Q: What surface of the target does the binder cover, and what are the starting sequences?

A: The target is a LuxR family transcriptional regulator. The binder, a 63-residue miniprotein, covers a largely nonpolar patch formed by several helices and adjoining loops. Every structure and outcome described here is a computed prediction, not a measurement.

Q: For reference, the target sequence is: MEAHRPILAPEDEVPFRLAQLLLLLDAVAGQGAGGASLERIGYYDFLSANPFLVVPAEGREASLLRLAGFDPQVLAYASSSQRFTSRRERIQHDLSLLVAYGCCQVHNSGGVLAYSITMDGQLLSAQFTATYASSFSTAASIVVRRLRKLSDKRLREQTAHWLRPDGGGGPAAALMSVLGPAPRTSAAPWEG

The starting binder is: MKKKKIKKIVKKLAKKFGPKKVPAIVLFVLLFVFENDDDDDDDDDDDDVSRLERILSFFFDDP

This is the structural model for those sequences.
Amino acid sequence: MEAHRPILAPEDEVPFRLAQLLLLLDAVAGQGAGGASLERIGYYDFLSANPFLVVPAEGREASLLRLAGFDPQVLAYASSSQRFTSRRERIQHDLSLLVAYGCCQVHNSGGVLAYSITMDGQLLSAQFTATYASSFSTAASIVVRRLRKLSDKRLREQTAHWLRPDGGGGPAAALMSVLGPAPRTSAAPWEG
Amino acid sequence: MKKKKIKKIVKKLAKKFGPKKVPAIVLFVLLFVFENDDDDDDDDDDDDVSRLERILSFFFDDP
């Protein structure tokens, strides 16, 4: 029996989260994108941990993902809206750390802040060659490749659709309220 | 002061992962030490080395 993900949340450790986020940013760069908004990075982060939401269960990419250790029967974070909320807030903080340490840069792209890996970040991520890092990079590259052509609106809509396995209004509603567009809602949904 | 702790942790991790990884190790040790909410009373350097070694093993091959 293989335990695919550590149960004791390596994600609580800053170095783990930043290394994983850097691998994601490297995958964005490798697909020819000039960067990604915070919202898009949030979707990519979640979907790269759950790549079978994006990739059909059969075919070459599915075979690669199974070899990388992903299971189409497992949906990480799917049943916890609070995890999505925490993960988005943590990603924003973690991106700021990567910027502060020179591994990520921010620029204005059409009125929206976009984050992209720097050359120093790429050099650092190139050192991440262990099995877990390779598996995550594989998933991230596949997810980014499949979704990079979607507008932010289409990606938001598609992700909401994917998160409705059994209970409408559960994780999908929480995801849309947290990972949706800029705060046009005056109060945070969880406060009010 | 955290300088001695950082140097000790970097030295032990560099021994495990090799000298080519030292710049990356320094960065991750700094992140670990400054961004974690550790109390001074909980400064067990061997425990911190073990935690960070486990984390870095997700990303670095053994030499």
């Amino acid at each position: 029996m293989e335990a695919h993900r550590p149960i004791l949340a390596p994600e609580d450790e800053v170095p783990f989260r930043l290394a994983q986020l850097l691998l994601l940013l490297d995958a964005v760069a490798g697909q020819g994108a000039g960067g990604a908004s915070l919202e898009r990075i949030g979707y990519y982060d979640f979907l790269s941990a759950n790549p079978f939401l994006v990739v059909p269960a059969e075919g070459r990419e599915a075979s690669l993902l199974r070899l990388a250790g992903f299971d189409p029967q497992v949906l990480a974070y799917a049943s916890s809206s609070q995890r999505f909320t925490s993960r988005r807030e943590r990603i924003q903080h973690d991106l700021s750390l990567l910027v502060a340490y020179g591994c990520c840069q921010v620029h204005n792209s059409g009125g929206v802040l976009a984050y992209s890996i720097t050359m120093d970040g790429q050099l650092l991520s190139a050192q991440f060659t262990a099995t877990y890092a390779s598996s995550f990079s594989t998933a991230a590259s596949i997810v980014v490749r499949r979704l990079r052509k979607l507008s932010d609106k289409r990606l938001r809509e598609q992700t909401a659709h994917w998160l409705r396995p059994d209970g409408g209004g559960g994780p999908a509603a929480a995801l849309m309220s947290v990972l949706g567009p800029a705060p046009r809602t005056s109060a945070a949904p969880w406060e009010g | 002061m955290k300088k001695k702790k950082i140097k000790k942790i970097v030295k032990k991790l560099a021994k495990k992962f090799g000298p080519k990884k030292v710049p990356a190790i320094v960065l991750f040790v700094l992140l670990f030490v400054f961004e974690n909410d550790d109390d001074d009373d909980d400064d067990d350097d061997d425990d911190d080395v073990s935690r960070l070694e486990r984390i870095l093993s997700f990303f670095f091959d053994d030499p």

Each mutation is made in the binder and compared with the working design, the best so far. What does Leu52→Val do in the third helix?

A: It is predicted to make little difference, so Leu52 stays. Leucine rests against the target's Pro15, while the shorter valine finds no steady partner. That contact appears dispensable, perhaps because the binder's Leu31 now reaches Pro15.

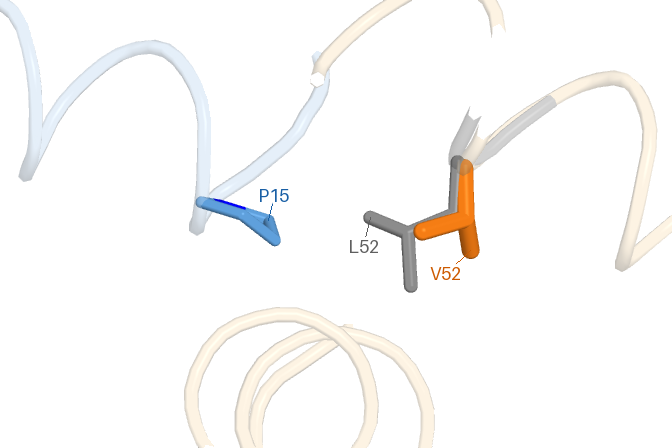
Leu52→Val beside target Pro15, with the old side chain gray, the new one orange and target residues blue. The close-ups each come from a single predicted structure, whose polar contacts are dashed; some don't hold up in repeat predictions, and the text doesn't count them.

Q: And Phe28→Arg, in the second helix?

A: This is predicted to destabilize the complex severely. Phenylalanine lies against the target's Pro15, Ala19 and Phe128; with arginine, no reliable binding arrangement emerges. Burying a charge among those nonpolar groups is probably too costly.

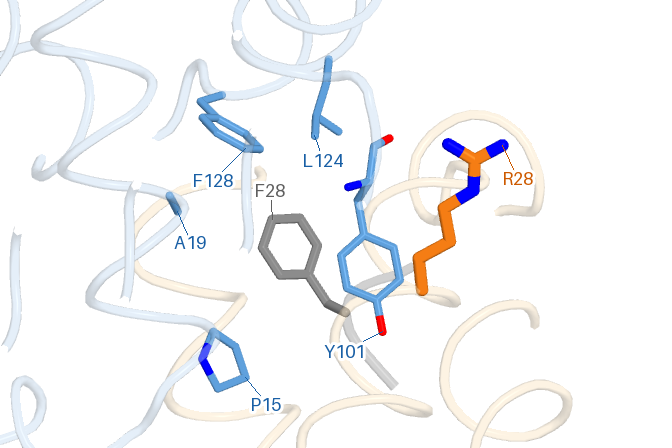
Phe28→Arg, overlaid on the earlier design's pose, near target Pro15, Ala19 and Phe128.

Q: What about Phe60→Ser, in the loop after the third helix?

A: Expect it to hurt badly, according to the prediction. Serine hydrogen-bonds to the backbone of target Gln127 but gives up the ring's packing against Gln127 and Phe128. The binder's Asp61 also loses its hydrogen bond to target Thr129, suggesting that the loop is unsettled.

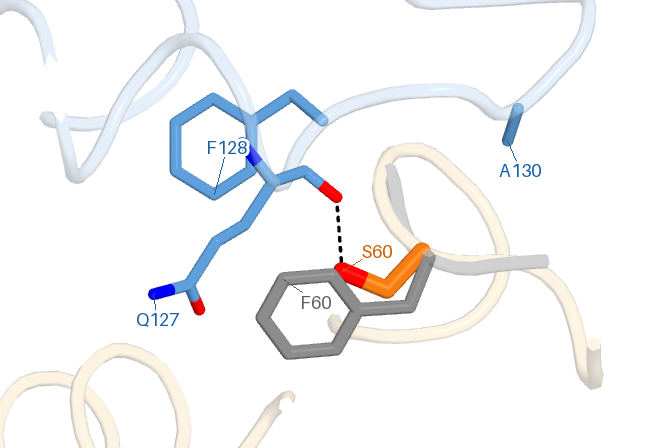
Phe60→Ser with target Gln127, Phe128 and Ala130.

Q: How does Phe58→Leu fare?

A: It is predicted to destabilize the complex. The ring spans the target's Pro6, Pro10, Phe16 and Tyr132, whereas leucine holds only Phe16, and the backbone hydrogen bond to target Ala133 disappears. Leucine seems too small to cover this site.

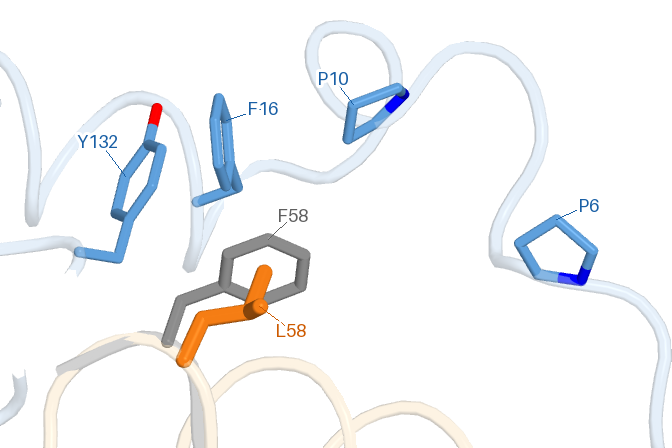
Phe58→Leu among target Pro6, Pro10, Phe16 and Tyr132.

Q: What happens with Leu27→Phe?

A: The mutation is predicted to stabilize the complex, and it enters the working design. Leucine, in the second helix, meets only the target's Tyr101; phenylalanine also reaches Cys103 and Leu124. Covering more nonpolar surface likely explains the gain, which comes even though the binder's Phe58 loses its backbone bond to target Ala133.

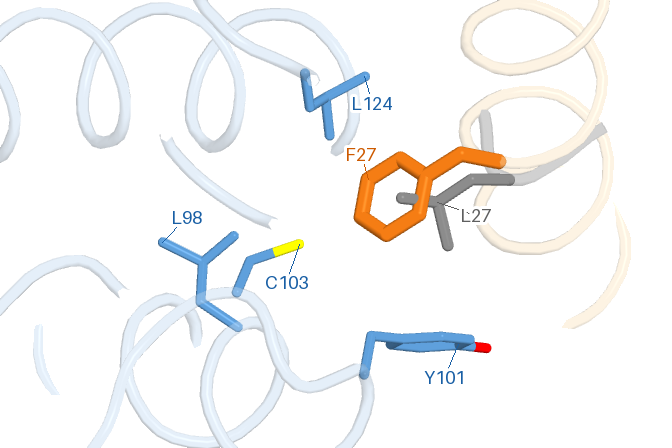
Leu27→Phe with target Leu98, Tyr101, Cys103 and Leu124.

Q: And Arg54→Ile, in the third helix?

A: The predicted stability hardly moves, and Arg54 remains. Arginine only grazes the target's Leu8, while isoleucine settles against it. A nonpolar contact at this edge seems to be worth little.

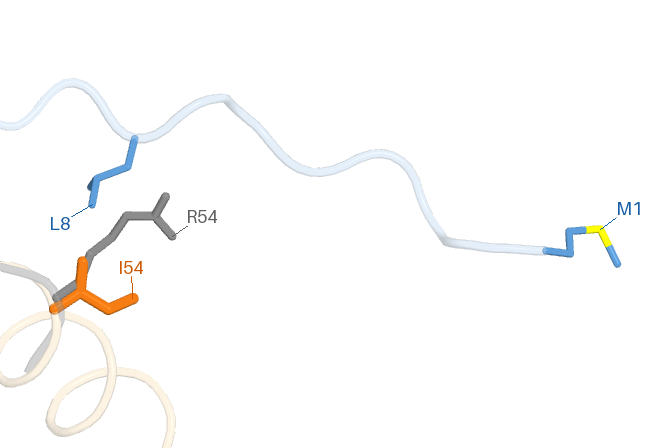
Arg54→Ile near target Met1 and Leu8.

Q: What does Phe59→Ser do?

A: It is expected to hurt greatly. Phenylalanine sits among the target's Phe16, Ala19, Leu23, Phe128 and Tyr132, while its backbone hydrogen-bonds to Thr129 and Ala130. The serine variant cannot be placed with confidence, presumably because a small polar group leaves that pocket empty.

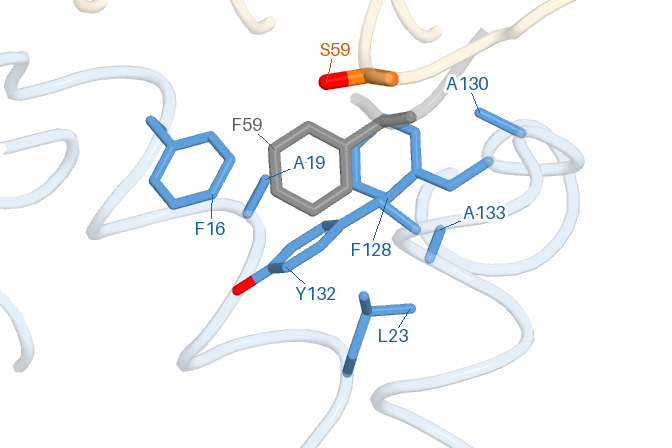
Phe59→Ser with target Phe16, Ala19, Leu23, Phe128 and Tyr132.

Q: How about Ile55→Lys?

A: A large destabilization is predicted. Isoleucine, in the third helix, fits against the target's Glu13, Pro15 and Phe16, and lysine yields no dependable model of the complex. Although Glu13 offers an opposite charge, this spot appears to need nonpolar packing.

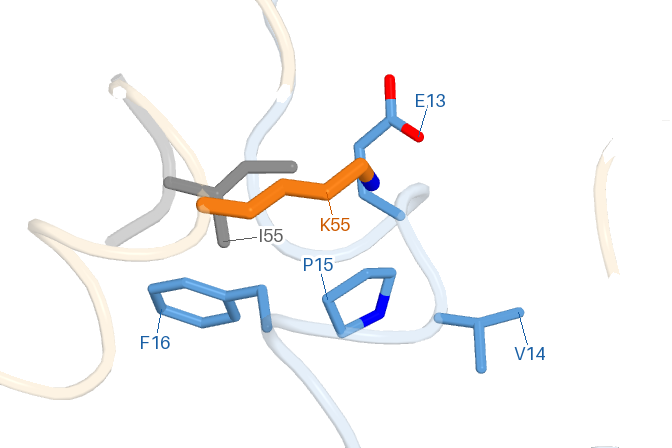
Ile55→Lys, overlaid on the earlier design's pose, near target Glu13, Pro15 and Phe16.

Q: What comes of Leu31→Val, in the second helix?

A: This one is expected to help, and it joins Phe27 in the working design. Valine keeps leucine's contacts with the target's Leu18 and Tyr101 and adds Val14 and Pro15. The binder's Phe27 now reaches target Leu18, and its Phe58 regains the backbone bond to target Ala133, though some packing elsewhere is lost. The shorter side chain may let the helix sit more snugly.

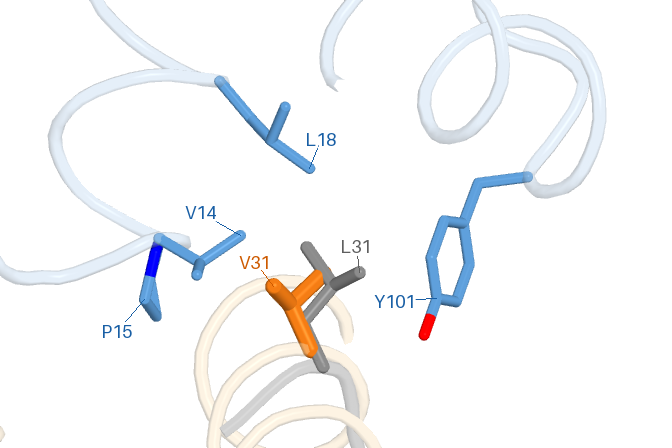
Leu31→Val with target Val14, Pro15, Leu18 and Tyr101.

Q: And Phe58→Tyr?

A: It is expected neither to help nor to hurt, so phenylalanine stays. Tyrosine preserves the packing with target Pro10, Phe16 and Tyr132 and the backbone bond to Ala133. The ring appears to do the work, with the hydroxyl simply tolerated.

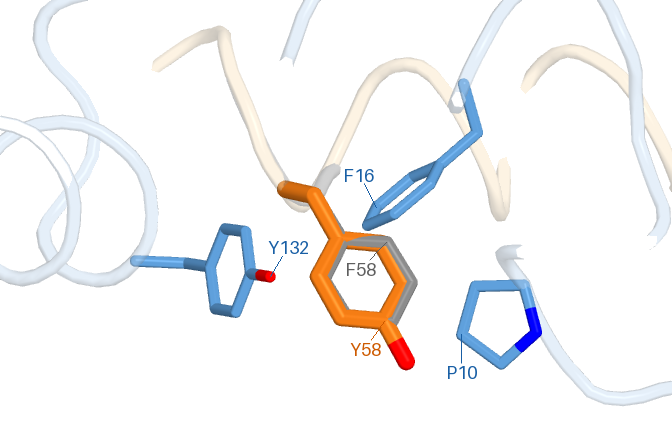
Phe58→Tyr with target Pro10, Phe16 and Tyr132.

Q: What about Leu30→Arg?

A: No real change is predicted, and it is not carried forward. Leucine merely brushes the target's Tyr101, while arginine lies against it. This second-helix position is probably exposed enough to keep a charge in water.

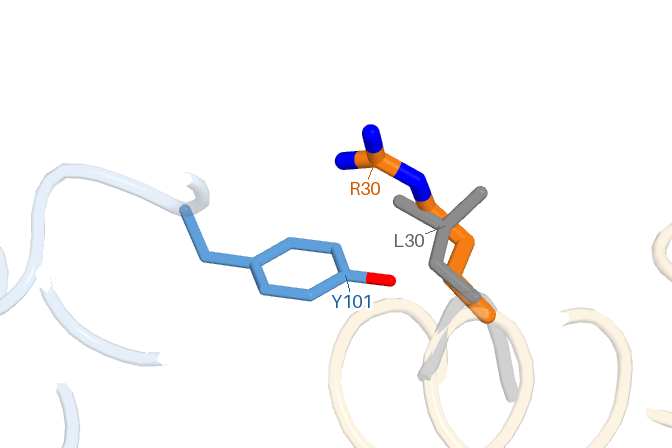
Leu30→Arg beside target Tyr101.

Q: How does Lys21→Asn turn out?

A: The complex is predicted to be about as stable, and Lys21 is kept. Lysine hydrogen-bonds to the backbone of target Gln127, which the shorter asparagine scarcely reaches. The bond may matter little, or new contacts from the binder's Arg54 and Phe60 may offset its loss.

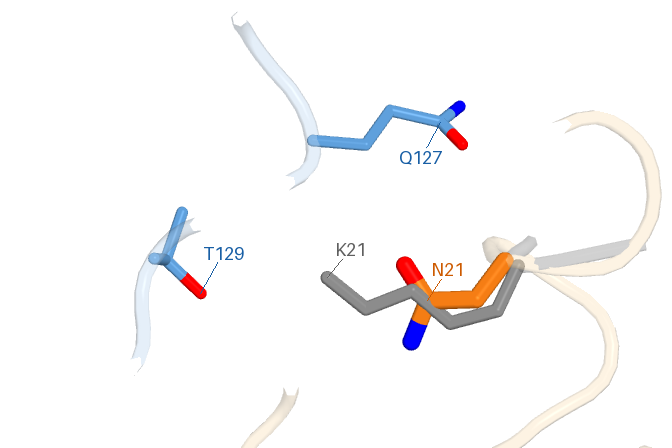
Lys21→Asn near target Gln127 and Thr129.

Q: What does Phe60→Val do?

A: Its predicted effect is neutral, leaving the working design unchanged. Valine loses the packing against target Phe128 and only skims Gln127, Thr129 and Ala130. Direct contacts do not explain why it is tolerated when serine was not, although the binder's Asp61 keeps its bond to target Thr129 this time.

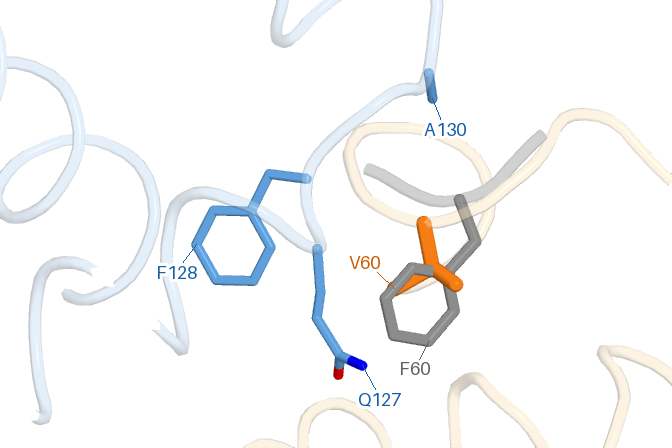
Phe60→Val with target Gln127, Phe128 and Ala130.

Q: And Phe59→Val?

A: This is predicted to destabilize the complex sharply. Valine retains target Phe128 and the backbone bonds to Thr129 and Ala130, but cannot reach Phe16, Ala19 or Leu23. The binder's neighboring Phe58 and Asp61 lose hydrogen bonds too. Together with serine, this suggests that the pocket needs bulk as well as nonpolar character.

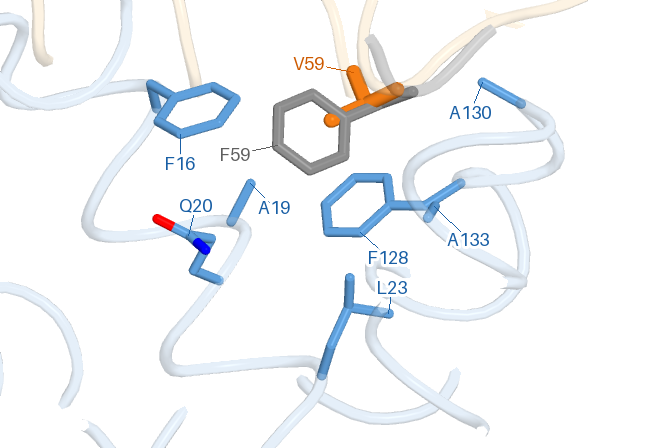
Phe59→Val with target Phe16, Ala19, Leu23 and Phe128.

Q: What does Phe58→Leu do with Phe27 and Val31 present?

A: Once again it is expected to hurt. Leucine holds the target's Phe16 and Tyr132 but loses Pro10 and the backbone bond to Ala133. Since tyrosine is accepted, a broad aromatic ring seems to be what suits this site.

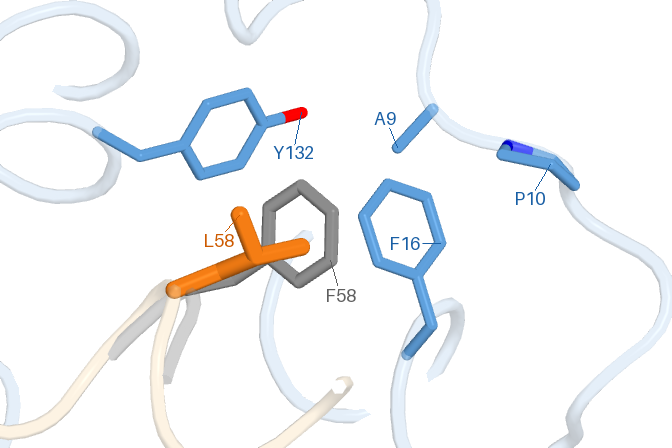
Phe58→Leu with target Ala9, Pro10, Phe16 and Tyr132.

Q: How about Phe60→Leu?

A: The prediction is essentially unchanged, so Phe60 remains. Leucine rests on the target's Phe128 just as the ring does. A nonpolar side chain may be enough here, though serine was assessed only in the starting design.

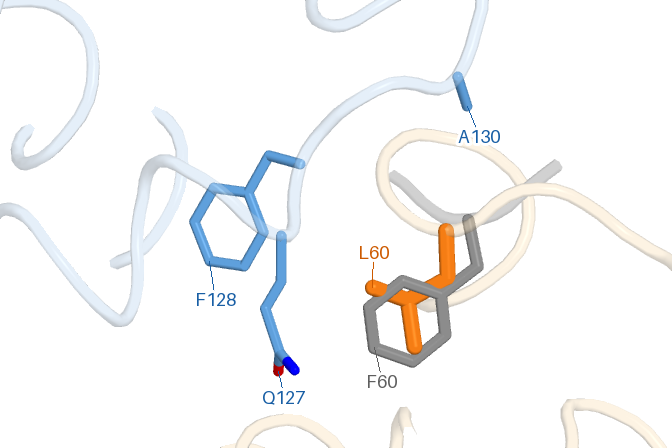
Phe60→Leu with target Gln127, Phe128 and Ala130.

Q: And Ile55→Val?

A: Predicted stability stays level, and isoleucine is retained. Valine maintains the contacts with target Glu13, Pro15 and Phe16. Being branched and nonpolar, it apparently supplies the fit that lysine could not.

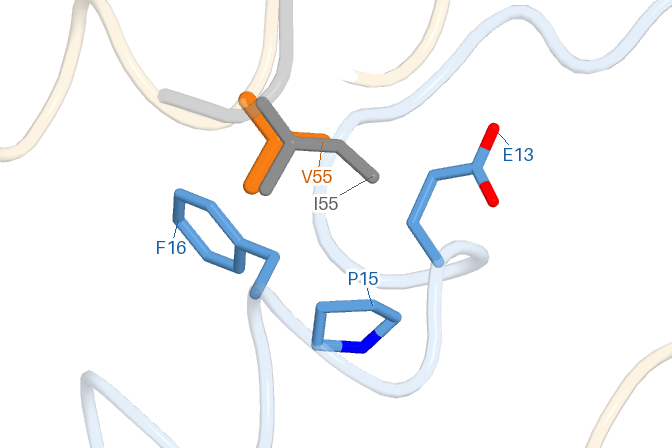
Ile55→Val with target Glu13, Pro15 and Phe16.

Q: Which design is best overall?

A: The one carrying Leu27→Phe and Leu31→Val. It is predicted to form a far more stable complex than the starting binder, with a confidently modelled interface.

Its sequence is: MKKKKIKKIVKKLAKKFGPKKVPAIVFFVLVFVFENDDDDDDDDDDDDVSRLERILSFFFDDP

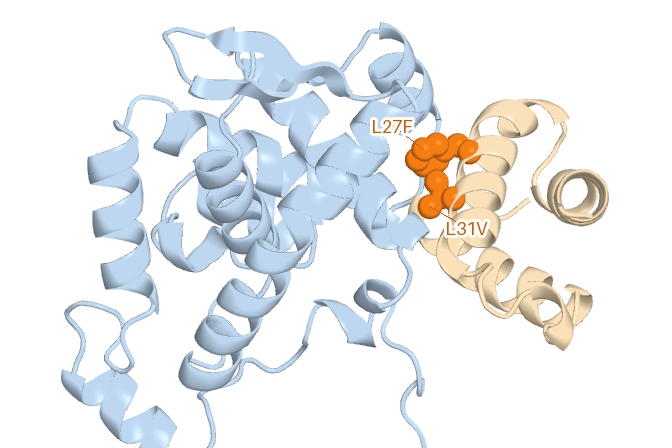
The final complex, with the target pale blue, the binder pale orange and the side chains that differ from the start as orange spheres.

Q: What does this target want from a binder?

A: The predictions favor a closely fitted nonpolar face built from the binder's second and third helices. On the second, Phe28 covers the target's Pro15, Ala19 and Phe128. Position 27 favors an aromatic ring reaching target Tyr101, Cys103 and Leu124, while position 31 favors compact valine over leucine beside target Val14, Pro15 and Leu18.

On the third helix, the binder's Phe59 fills the pocket lined by target Phe16, Ala19, Leu23 and Phe128. Position 58 suits phenylalanine or tyrosine, and position 55 isoleucine or valine. In the following loop, position 60 accepts phenylalanine, leucine or valine. Binder positions 21, 30, 52 and 54 tolerate the substitutions tried, without gain.

The predictions argue against positive charges at binder positions 28 and 55, smaller side chains at 58 and 59, and serine at 60.